# Nanobody mutants against a death domain-containing protein

The target is a death domain-containing protein from *Amphimedon queenslandica*.

Target sequence: MASFGAISILYGRTLNIGDLDEVIALLERHNYSKASYNRLGLRLKISQNTLEKIKKDYREVDPCFTECLASWLRKADGVKKPTIGTLIAALRGIGENAVADGIDRERQ

Starting nanobody, numbered sequentially: EVQLQASGGGLVQAGGSLRLSCAASGSIGNIIHLAWYRQSPGKERELVAKSISGVTISADSVKGRFTISNDAAKNTVDLQMNSLKPEDTAVYYCNAFYRVIVGGQLGYAYVWGQGTQVTVSS

This is the structural model for those sequences.
């Protein structure tokens, strides 16, 4: 199965861990800088303690970013409703407006 | 594009072990994840284990028993299955998610290997 320039089934529903690879791809195609994963995680309501453990366990940016998103999709730290809408809002909250705009345009 | 070749299935007694192997070829540098899924008759296909960016994700039902591992030199992903139970009986599928460029545009594709049958007898 191949998909190009996502018509994504991610929109309009609560996401889960099975959506991880498509969320990573979505951020990548809109040029999200993975280095800001800690700030993004905080805005997604992942606790600082969880983010510190991730950094200690994985060290490198790519796996840290991946585990941060995985934690969010697993609803760690009391995260209630992981959605593309909450992701867009978090991206805007950390100043990644171009990324948020790109994802928002793809949704439409 | 990426092609996957799965192998290693078979018949085994409960408590035994099997090792599944999935060999990737083609545009392997573009692989985002390699995963194993399984499907039992009458049930939906389910994730068994996934390796993505150095992070391993496993189904709760196999944690502690199954280990996914990559061999970059051979471009393979293996699933070591220990302490097998009859409920592990299924067709196992290797899966990759990878980047493609078509017409200068970045896209993504899934590819599935052929299934390999694992049967665990009591």
């Amino acid at each position: 199965m191949a998909s190009f320039g996502a018509i994504s089934i991610l929109y309009g529903r609560t996401l889960n861990i099975g959506d991880l690879d498509e969320v990573i791809a979505l951020l990548e195609r809109h040029n999200y800088s993975k280095a800001s994963y800690n700030r993004l995680g905080l805005r997604l309501k992942i606790s600082q303690n969880t983010l510190e453990k991730i950094k200690k366990d994985y060290r490198e940016v790519d796996p840290c970013f991946t585990e941060c998103l995985a934690s969010w999709l697993r609803k760690a730290d009391g995260v209630k409703k992981p959605t593309i809408g909450t992701l867009i809002a978090a991206l805007r909250g950390i100043g990644e407006n171009a990324v948020a705009d790109g994802i928002d345009r793809e949704r439409q | 594009e990426v092609q996957l070749q799965a192998s290693g299935g078979g018949l085994v007694q409960a408590g035994g072990s099997l090792r599944l192997s999935c060999a990737a070829s083609g545009s392997i540098g573009n692989i985002i994840h390699l995963a194993w899924y399984r499907q039992s008759p009458g049930k939906e296909r389910e994730l068994v284990a996934k390796s993505i960016s150095g992070v391993t994700i496993s189904a709760d039902s196999v944690k502690g028993r199954f280990t996914i591992s990559n061999d970059a030199a051979k471009n393979t992903v293996d699933l070591q299955m220990n302490s097998l139970k009859p409920e592990d009986t299924a067709v196992y599928y290797c899966n990759a998610f990878y980047r493609v460029i078509v017409g200068g545009q970045l896209g993504y594709a899934y590819v599935w290997g052929q299934g390999t049958q694992v049967t665990v007898s009591s």

All structures and binding outcomes here are predicted, not measured.

## Mutant 1

The nanobody mutations are Ser53 to Arg, Tyr108 to Ser and Tyr110 to Leu. On the target, Ser53 grazes Asp62, Pro63 and Thr66, and Tyr110 hydrogen-bonds to Asp21 and Glu22. Tyr108, in CDR3, lies against target Ala25 and Arg29 and hydrogen-bonds to Glu28 and the Ser3 and Ala25 backbones. Predicted affinity falls sharply, and no reliable pose emerges. Losing the ring at 108 may contribute.

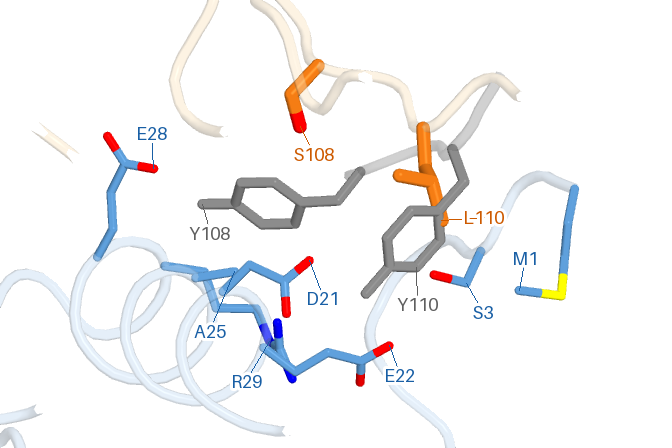
Tyr108 to Ser and Tyr110 to Leu, overlaid on the starting pose near target Glu22, Ala25 and Arg29 (old side chains gray, new orange, target blue). In every panel, a dashed line is a polar contact in that particular model; some don't hold up in repeat predictions, and the text doesn't count them.

## Mutant 2

Ile52 changes to Leu, Tyr108 to Glu and Tyr110 to Ile. Besides the tyrosines' contacts, this involves Ile52's CDR2 packing against target Leu20 and Thr66. The binder is expected to grip far more loosely than the current lead, and its placement is uncertain. A carboxylate near target Glu28 is one plausible liability.

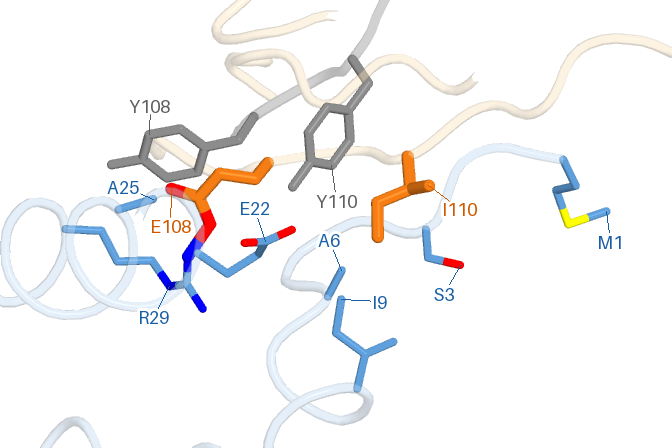
Tyr108 to Glu and Tyr110 to Ile, with target Glu22, Ala25 and Arg29.

## Mutant 3

Val100, a CDR3 residue without steady target contact, changes to Asp. Association is predicted to be disfavored relative to the current lead. Asp100 makes no lasting contact either, but Tyr108 loses its hydrogen bond to target Glu28, suggesting an indirect effect on the loop.

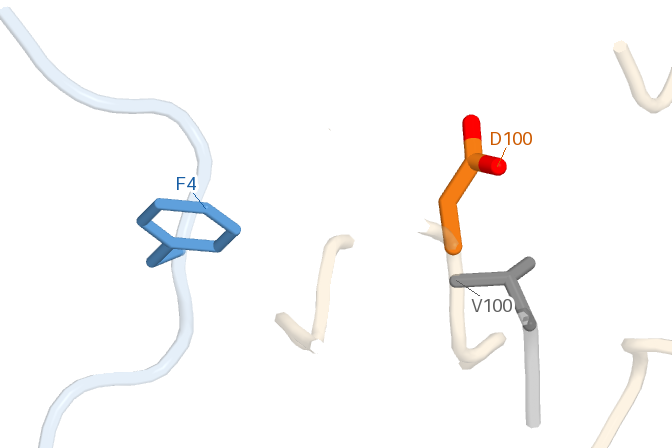
Val100 to Asp, with target Phe4.

## Mutant 4

Tyr108, resting on target Ala25 and Arg29, changes to Met. Computed affinity drops steeply, with no dependable pose. A flexible hydrophobic chain apparently cannot replace the flat ring.

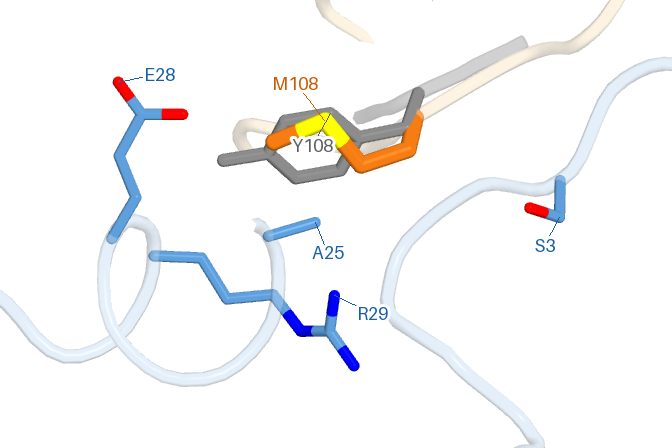
Tyr108 to Met, overlaid on the starting pose near target Ala25, Glu28 and Arg29.

## Mutant 5

CDR3 takes Phe97 to Tyr, Arg99 to Met and Tyr108 to Arg. Phe97 covers target Asp21 and Ala25, while Arg99 forms a salt bridge with target Glu28, which Tyr108 also binds. The predicted grip is much looser, and docking is unresolved. Removing both the bridge and the ring at 108 could explain this.

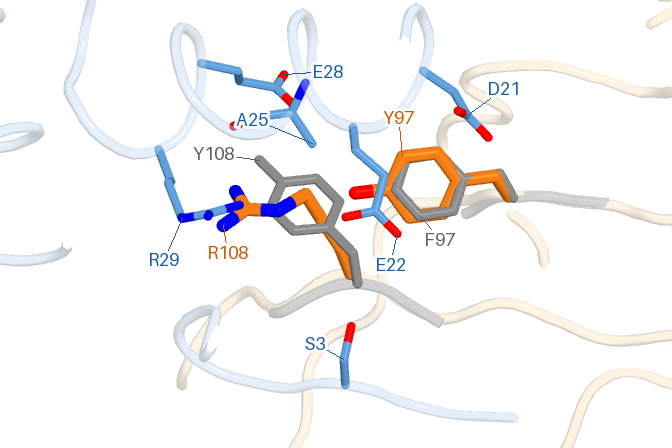
Tyr108 to Arg and Phe97 to Tyr, overlaid on the starting pose near target Asp21, Ala25 and Arg29.

## Mutant 6

Ser53 changes to Lys, Ile57 to His and Val100 to Gln. Ile57 touches target Ile17, whereas the others make little or no contact. Modelled association is strongly disfavored, and no pose is trustworthy. Histidine may suit the hydrophobic patch poorly, or lysine may crowd position 53.

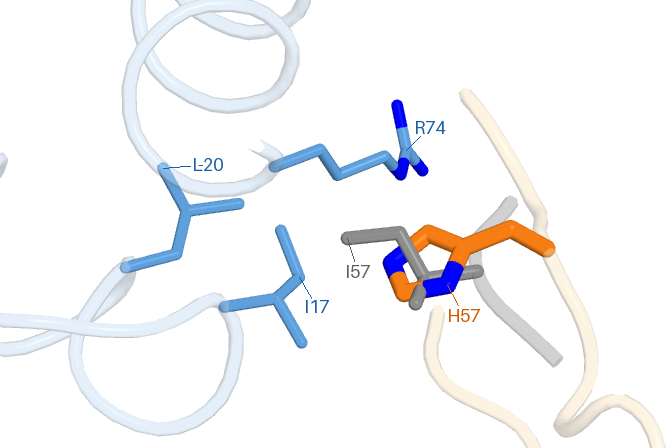
Ile57 to His, overlaid on the starting pose near target Ile17, Leu20 and Arg74.

## Mutant 7

Tyr108, which spans target Ala25, Glu28 and Arg29, changes to Leu. Predicted affinity goes far down, again without a reliable pose. Together with the methionine result, this suggests that hydrophobicity alone is insufficient here.

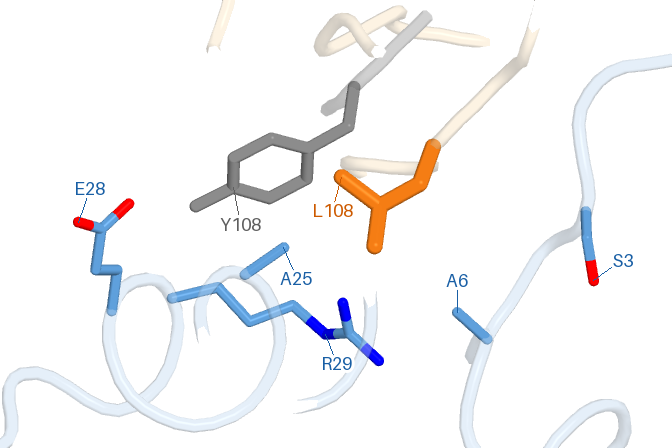
Tyr108 to Leu, with target Ala25, Glu28 and Arg29.

## Mutant 8

Gly54, which brushes target Tyr58 from CDR2, changes to Arg. The binder is expected to grip much more tightly, and becomes the current lead. Arg54 hydrogen-bonds to the backbone of target Tyr58. Its reach and positive charge probably suit this acidic edge, near target Asp57 and Glu60.

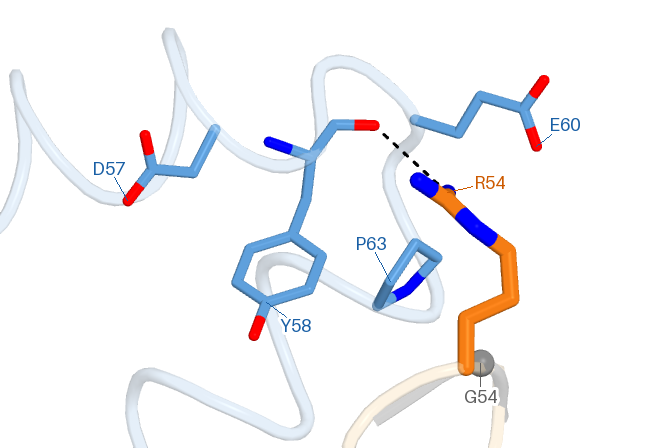
Gly54 to Arg, with target Asp57, Tyr58 and Glu60.

## Mutant 9

Ile52 changes to Val, Arg54 to Gly and Leu106 to Asn. On the target, Ile52 contacts Leu20 and Thr66, Arg54 the Tyr58 backbone, and Leu106 Arg29. Predicted association is less favorable than the current lead's. In an altered pose, Val52 meets target Ile17 and Leu20, Asn106 hydrogen-bonds to target Asp62, and Gly54 has no steady partner. Losing the arginine likely contributes.

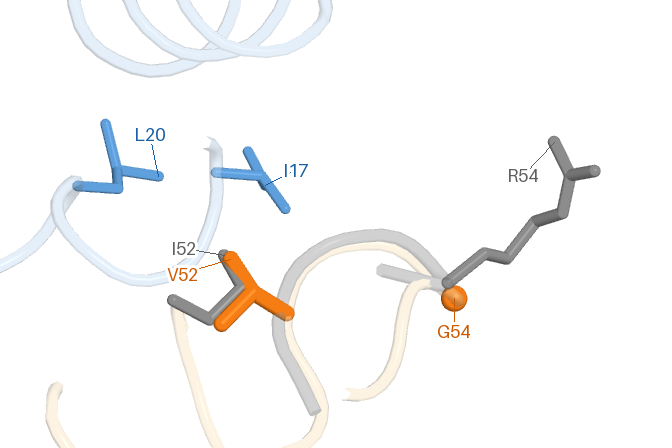
Ile52 to Val and Arg54 to Gly near target Ile17 and Leu20, with the earlier binder overlaid on the new pose.

## Mutant 10

Ile32 changes to Ser, Leu106 to Asp and Tyr110 to Glu. Ile32, in CDR1, skims target Asp21 and Glu28, Leu106 touches target Arg29, and Tyr110 hydrogen-bonds to target Glu22. Computed affinity falls greatly, leaving no credible pose. The acidic target helix may repel the added carboxylates.

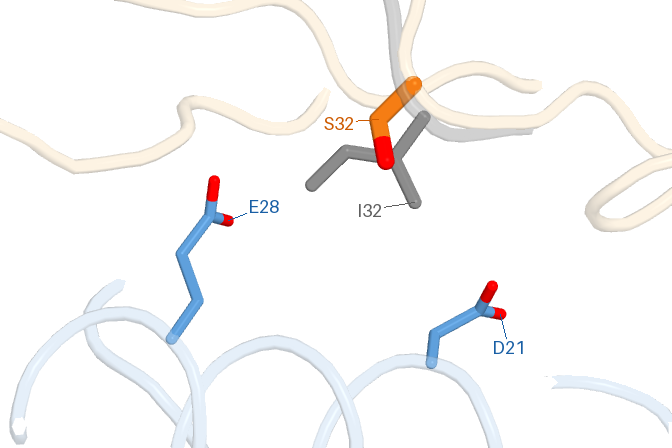
Ile32 to Ser, overlaid on the lead's pose near target Asp21 and Glu28.

## Mutant 11

Arg99, which pairs with target Glu28 despite the nearby positive charge of target Lys34, changes to Tyr. The modelled grip loosens greatly. Tyr99 finds no stable contact, although Ser53 now rests on target Pro63. The salt bridge seems to outweigh any repulsion from the lysine.

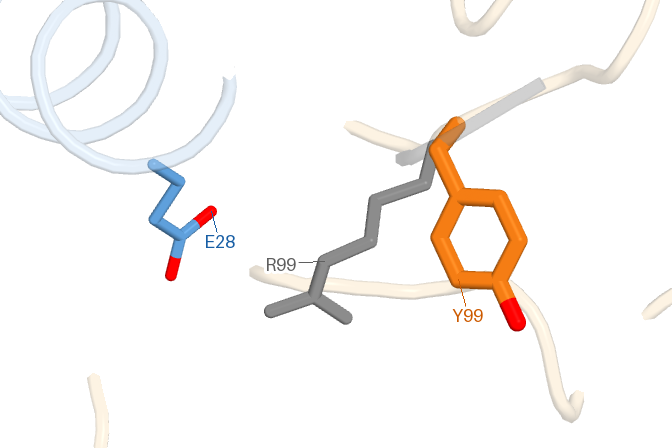
Arg99 to Tyr, with target Glu28.

## Mutant 12

Val111, a CDR3 residue with no persistent target contact, changes to Ile. Predicted association is on par with the current lead, which is retained. Ile111 also stays unengaged, so the extra carbon probably matters little.

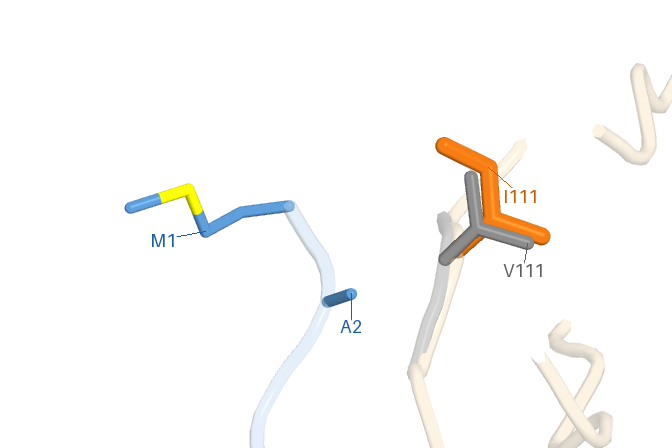
Val111 to Ile, with target Met1 and Ala2.

## Mutant 13

His33 changes to Ser, Tyr108 to Phe and Tyr110 to Leu. His33, in CDR1, touches and hydrogen-bonds to target Asp21. Tyr108 contacts target Ala25, Glu28 and Arg29, and Tyr110 bonds to target Glu22. Predicted affinity goes up, and this mutant becomes the current lead.

Ser33 preserves the Asp21 contacts, Phe108 packs against target Ile7, Ala25 and Arg29 without tyrosine's hydrogen bonds, and Leu110 disengages. Binder Ile52, Thr56 and Ile57 gain contacts with target Asp21, Arg74 and Leu20, respectively, while Arg99 and Leu106 lose packing. No mutation can be credited alone, but the ring at 108 appears to matter more than its hydroxyl.

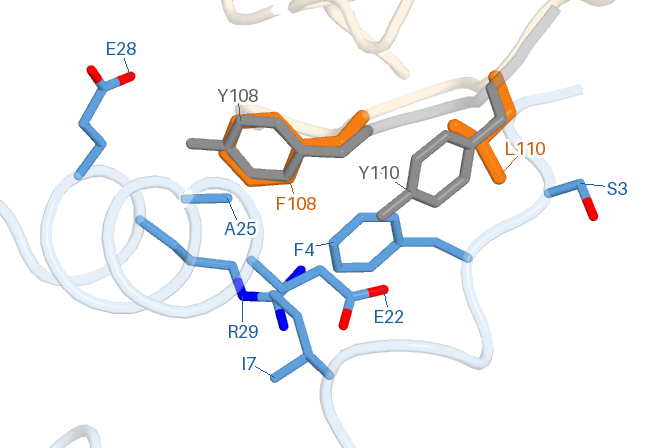
Tyr108 to Phe and Tyr110 to Leu, with target Ile7, Glu22, Ala25 and Arg29.

## Mutant 14

Phe97, now covering target Asp21, Glu22 and Ala25, changes to Val. The expected grip is looser than the current lead's. Val97 only grazes Asp21, and the Thr56 backbone loses its hydrogen bond to target Arg74. Valine is probably too short to cover this helix face.

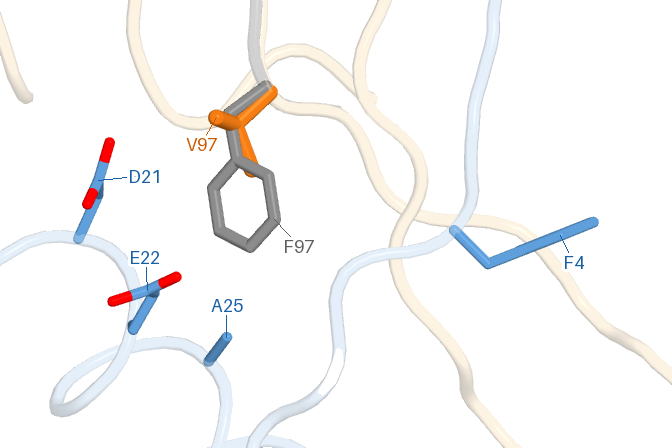
Phe97 to Val, with target Asp21, Glu22 and Ala25.

## Mutant 15

Ile32 changes to Leu, Ile52 to Val and Ile57 to Val. On the target, Ile32 skims Asp21, Ala25 and Glu28, Ile52 contacts Leu20, Asp21 and Thr66, and Ile57 meets Ile17 and Leu20. Modelled association is favored, making this the current lead.

Leu32 packs against target Asp21, Ile24 and Ala25, Val52 keeps its predecessor's partners, and Val57 retains only Ile17. Lys50 gains a hydrogen bond to the target Gly18 backbone, and Ser53 bonds to target Asp62 and touches Thr66, while Arg54 releases target Tyr58. Together, the reshaped side chains may let CDR1 and CDR2 seat more closely.

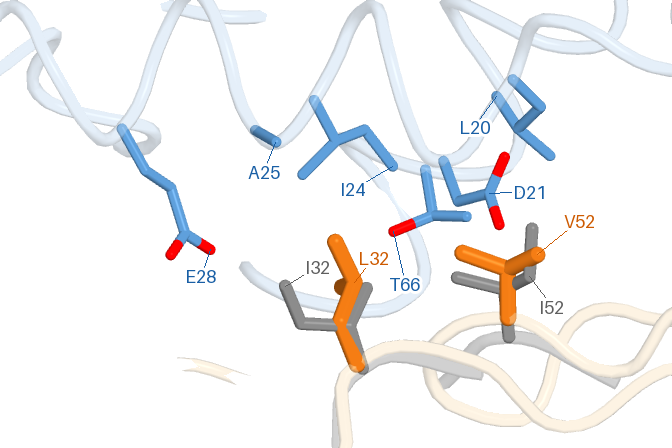
Ile52 to Val and Ile32 to Leu, with target Leu20, Asp21, Ile24 and Thr66.

## Mutant 16

Leu32 changes to Asn, Val55 to Glu and Leu110 to Phe. Leu32 lies on target Asp21, Ile24 and Ala25, Val55 nestles among target Tyr58, Pro63, Thr66 and Glu67, and Leu110 brushes the target's N-terminus. Computed affinity drops sharply. The pose shifts, with Glu55 touching target Ile17 and forming a salt bridge with Arg74. Phe110 packs against target Asp21, which Asn32 scarcely reaches. These contacts apparently cannot replace the lost nonpolar packing.

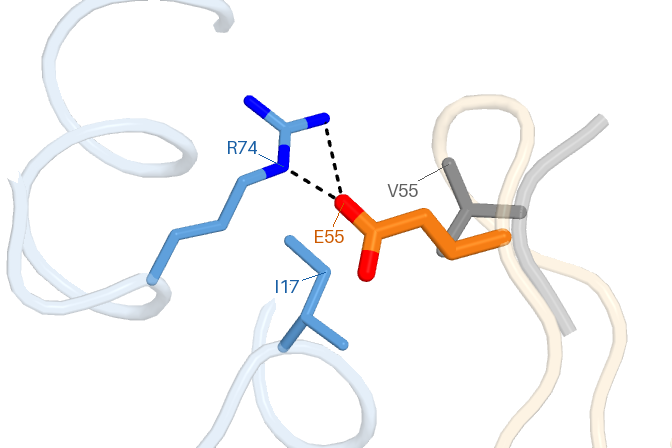
Val55 to Glu near target Ile17 and Arg74, with the earlier binder overlaid on the new pose.

## Mutant 17

Ser33 changes to Val, Val52 to Gln and Leu106 to Tyr. On the target, Ser33 hydrogen-bonds to Asp21, Val52 contacts Leu20, Asp21 and Thr66, and Leu106 now touches Glu28. The predicted grip is far looser, with no convincing pose. Removing a hydrogen-bond donor and placing an amide against Leu20 may both be costly.

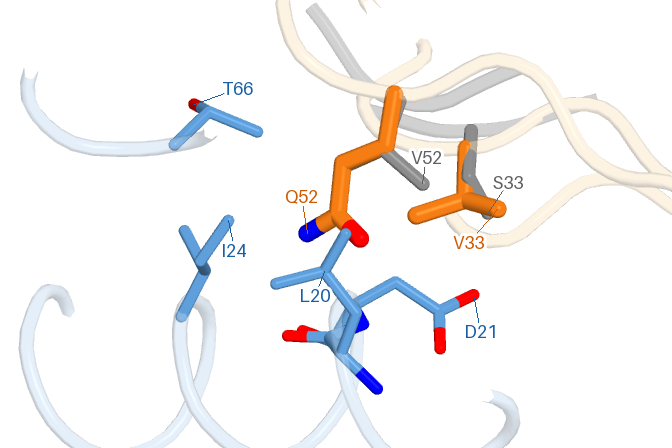
Val52 to Gln and Ser33 to Val, overlaid on the lead's pose near target Leu20, Asp21 and Thr66.

## Mutant 18

Leu32 changes to Asn, Lys50 to Asn and Phe108 to Tyr. Leu32 and Phe108 flank target Ala25, while Lys50 forms a salt bridge with target Asp21 and bonds to the Gly18 backbone. Association is predicted to be strongly disfavored, and the pose is undetermined. Since earlier leads accommodate Tyr108, the two asparagines are the likelier cause.

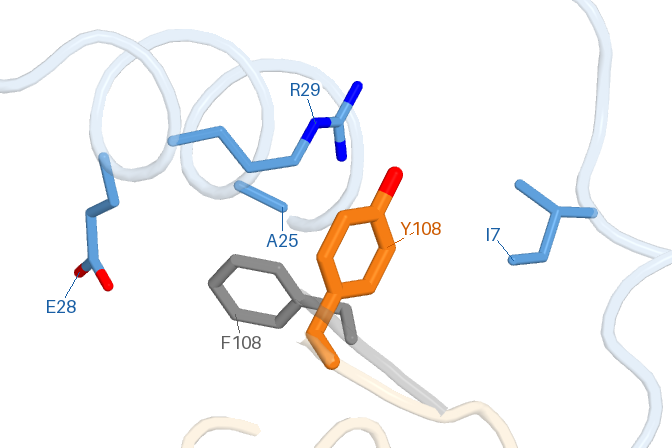
Phe108 to Tyr, overlaid on the lead's pose near target Ala25, Glu28 and Arg29.

## What the predictions favor

Mutant 15, which also carries the mutations of mutants 8 and 13, is the best design. Its interface is confidently modelled, and its predicted binding far exceeds the starting nanobody's.

Final sequence: EVQLQASGGGLVQAGGSLRLSCAASGSIGNILSLAWYRQSPGKERELVAKSVSRVTVSADSVKGRFTISNDAAKNTVDLQMNSLKPEDTAVYYCNAFYRVIVGGQLGFALVWGQGTQVTVSS

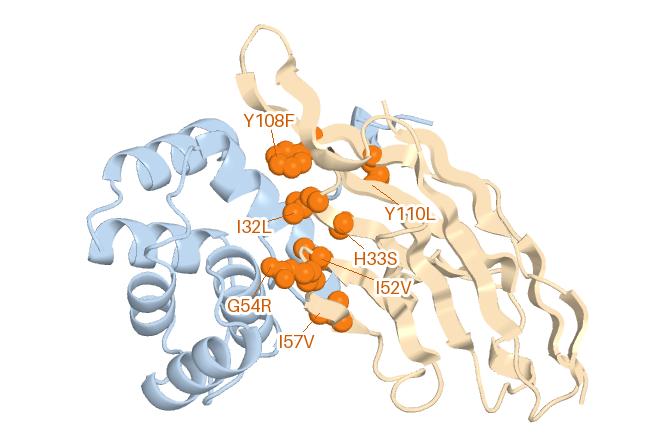
The final complex, with the target pale blue, the binder pale orange and side chains that differ from the start as orange spheres.

The predictions favor aromatic rings at binder positions 97 and 108, on either side of target Ala25. They favor positive charges facing the target's acids: Arg99 at Glu28, Arg54 at Glu60 and, less directly tested, Lys50 at Asp21. Combined mutations also support a hydrogen-bond donor at 33 for target Asp21, leucine at 32 against target Ile24, and compact nonpolar residues at 52, 55 and 57 across target Ile17, Leu20, Tyr58, Pro63 and Thr66.

The changes to avoid are nonaromatic residues at 108, a small side chain at 97 and loss of the arginine at 99. Added acids and polar replacements at the nonpolar contacts also accompany weaker predicted binding, though mostly in combinations that leave individual effects uncertain.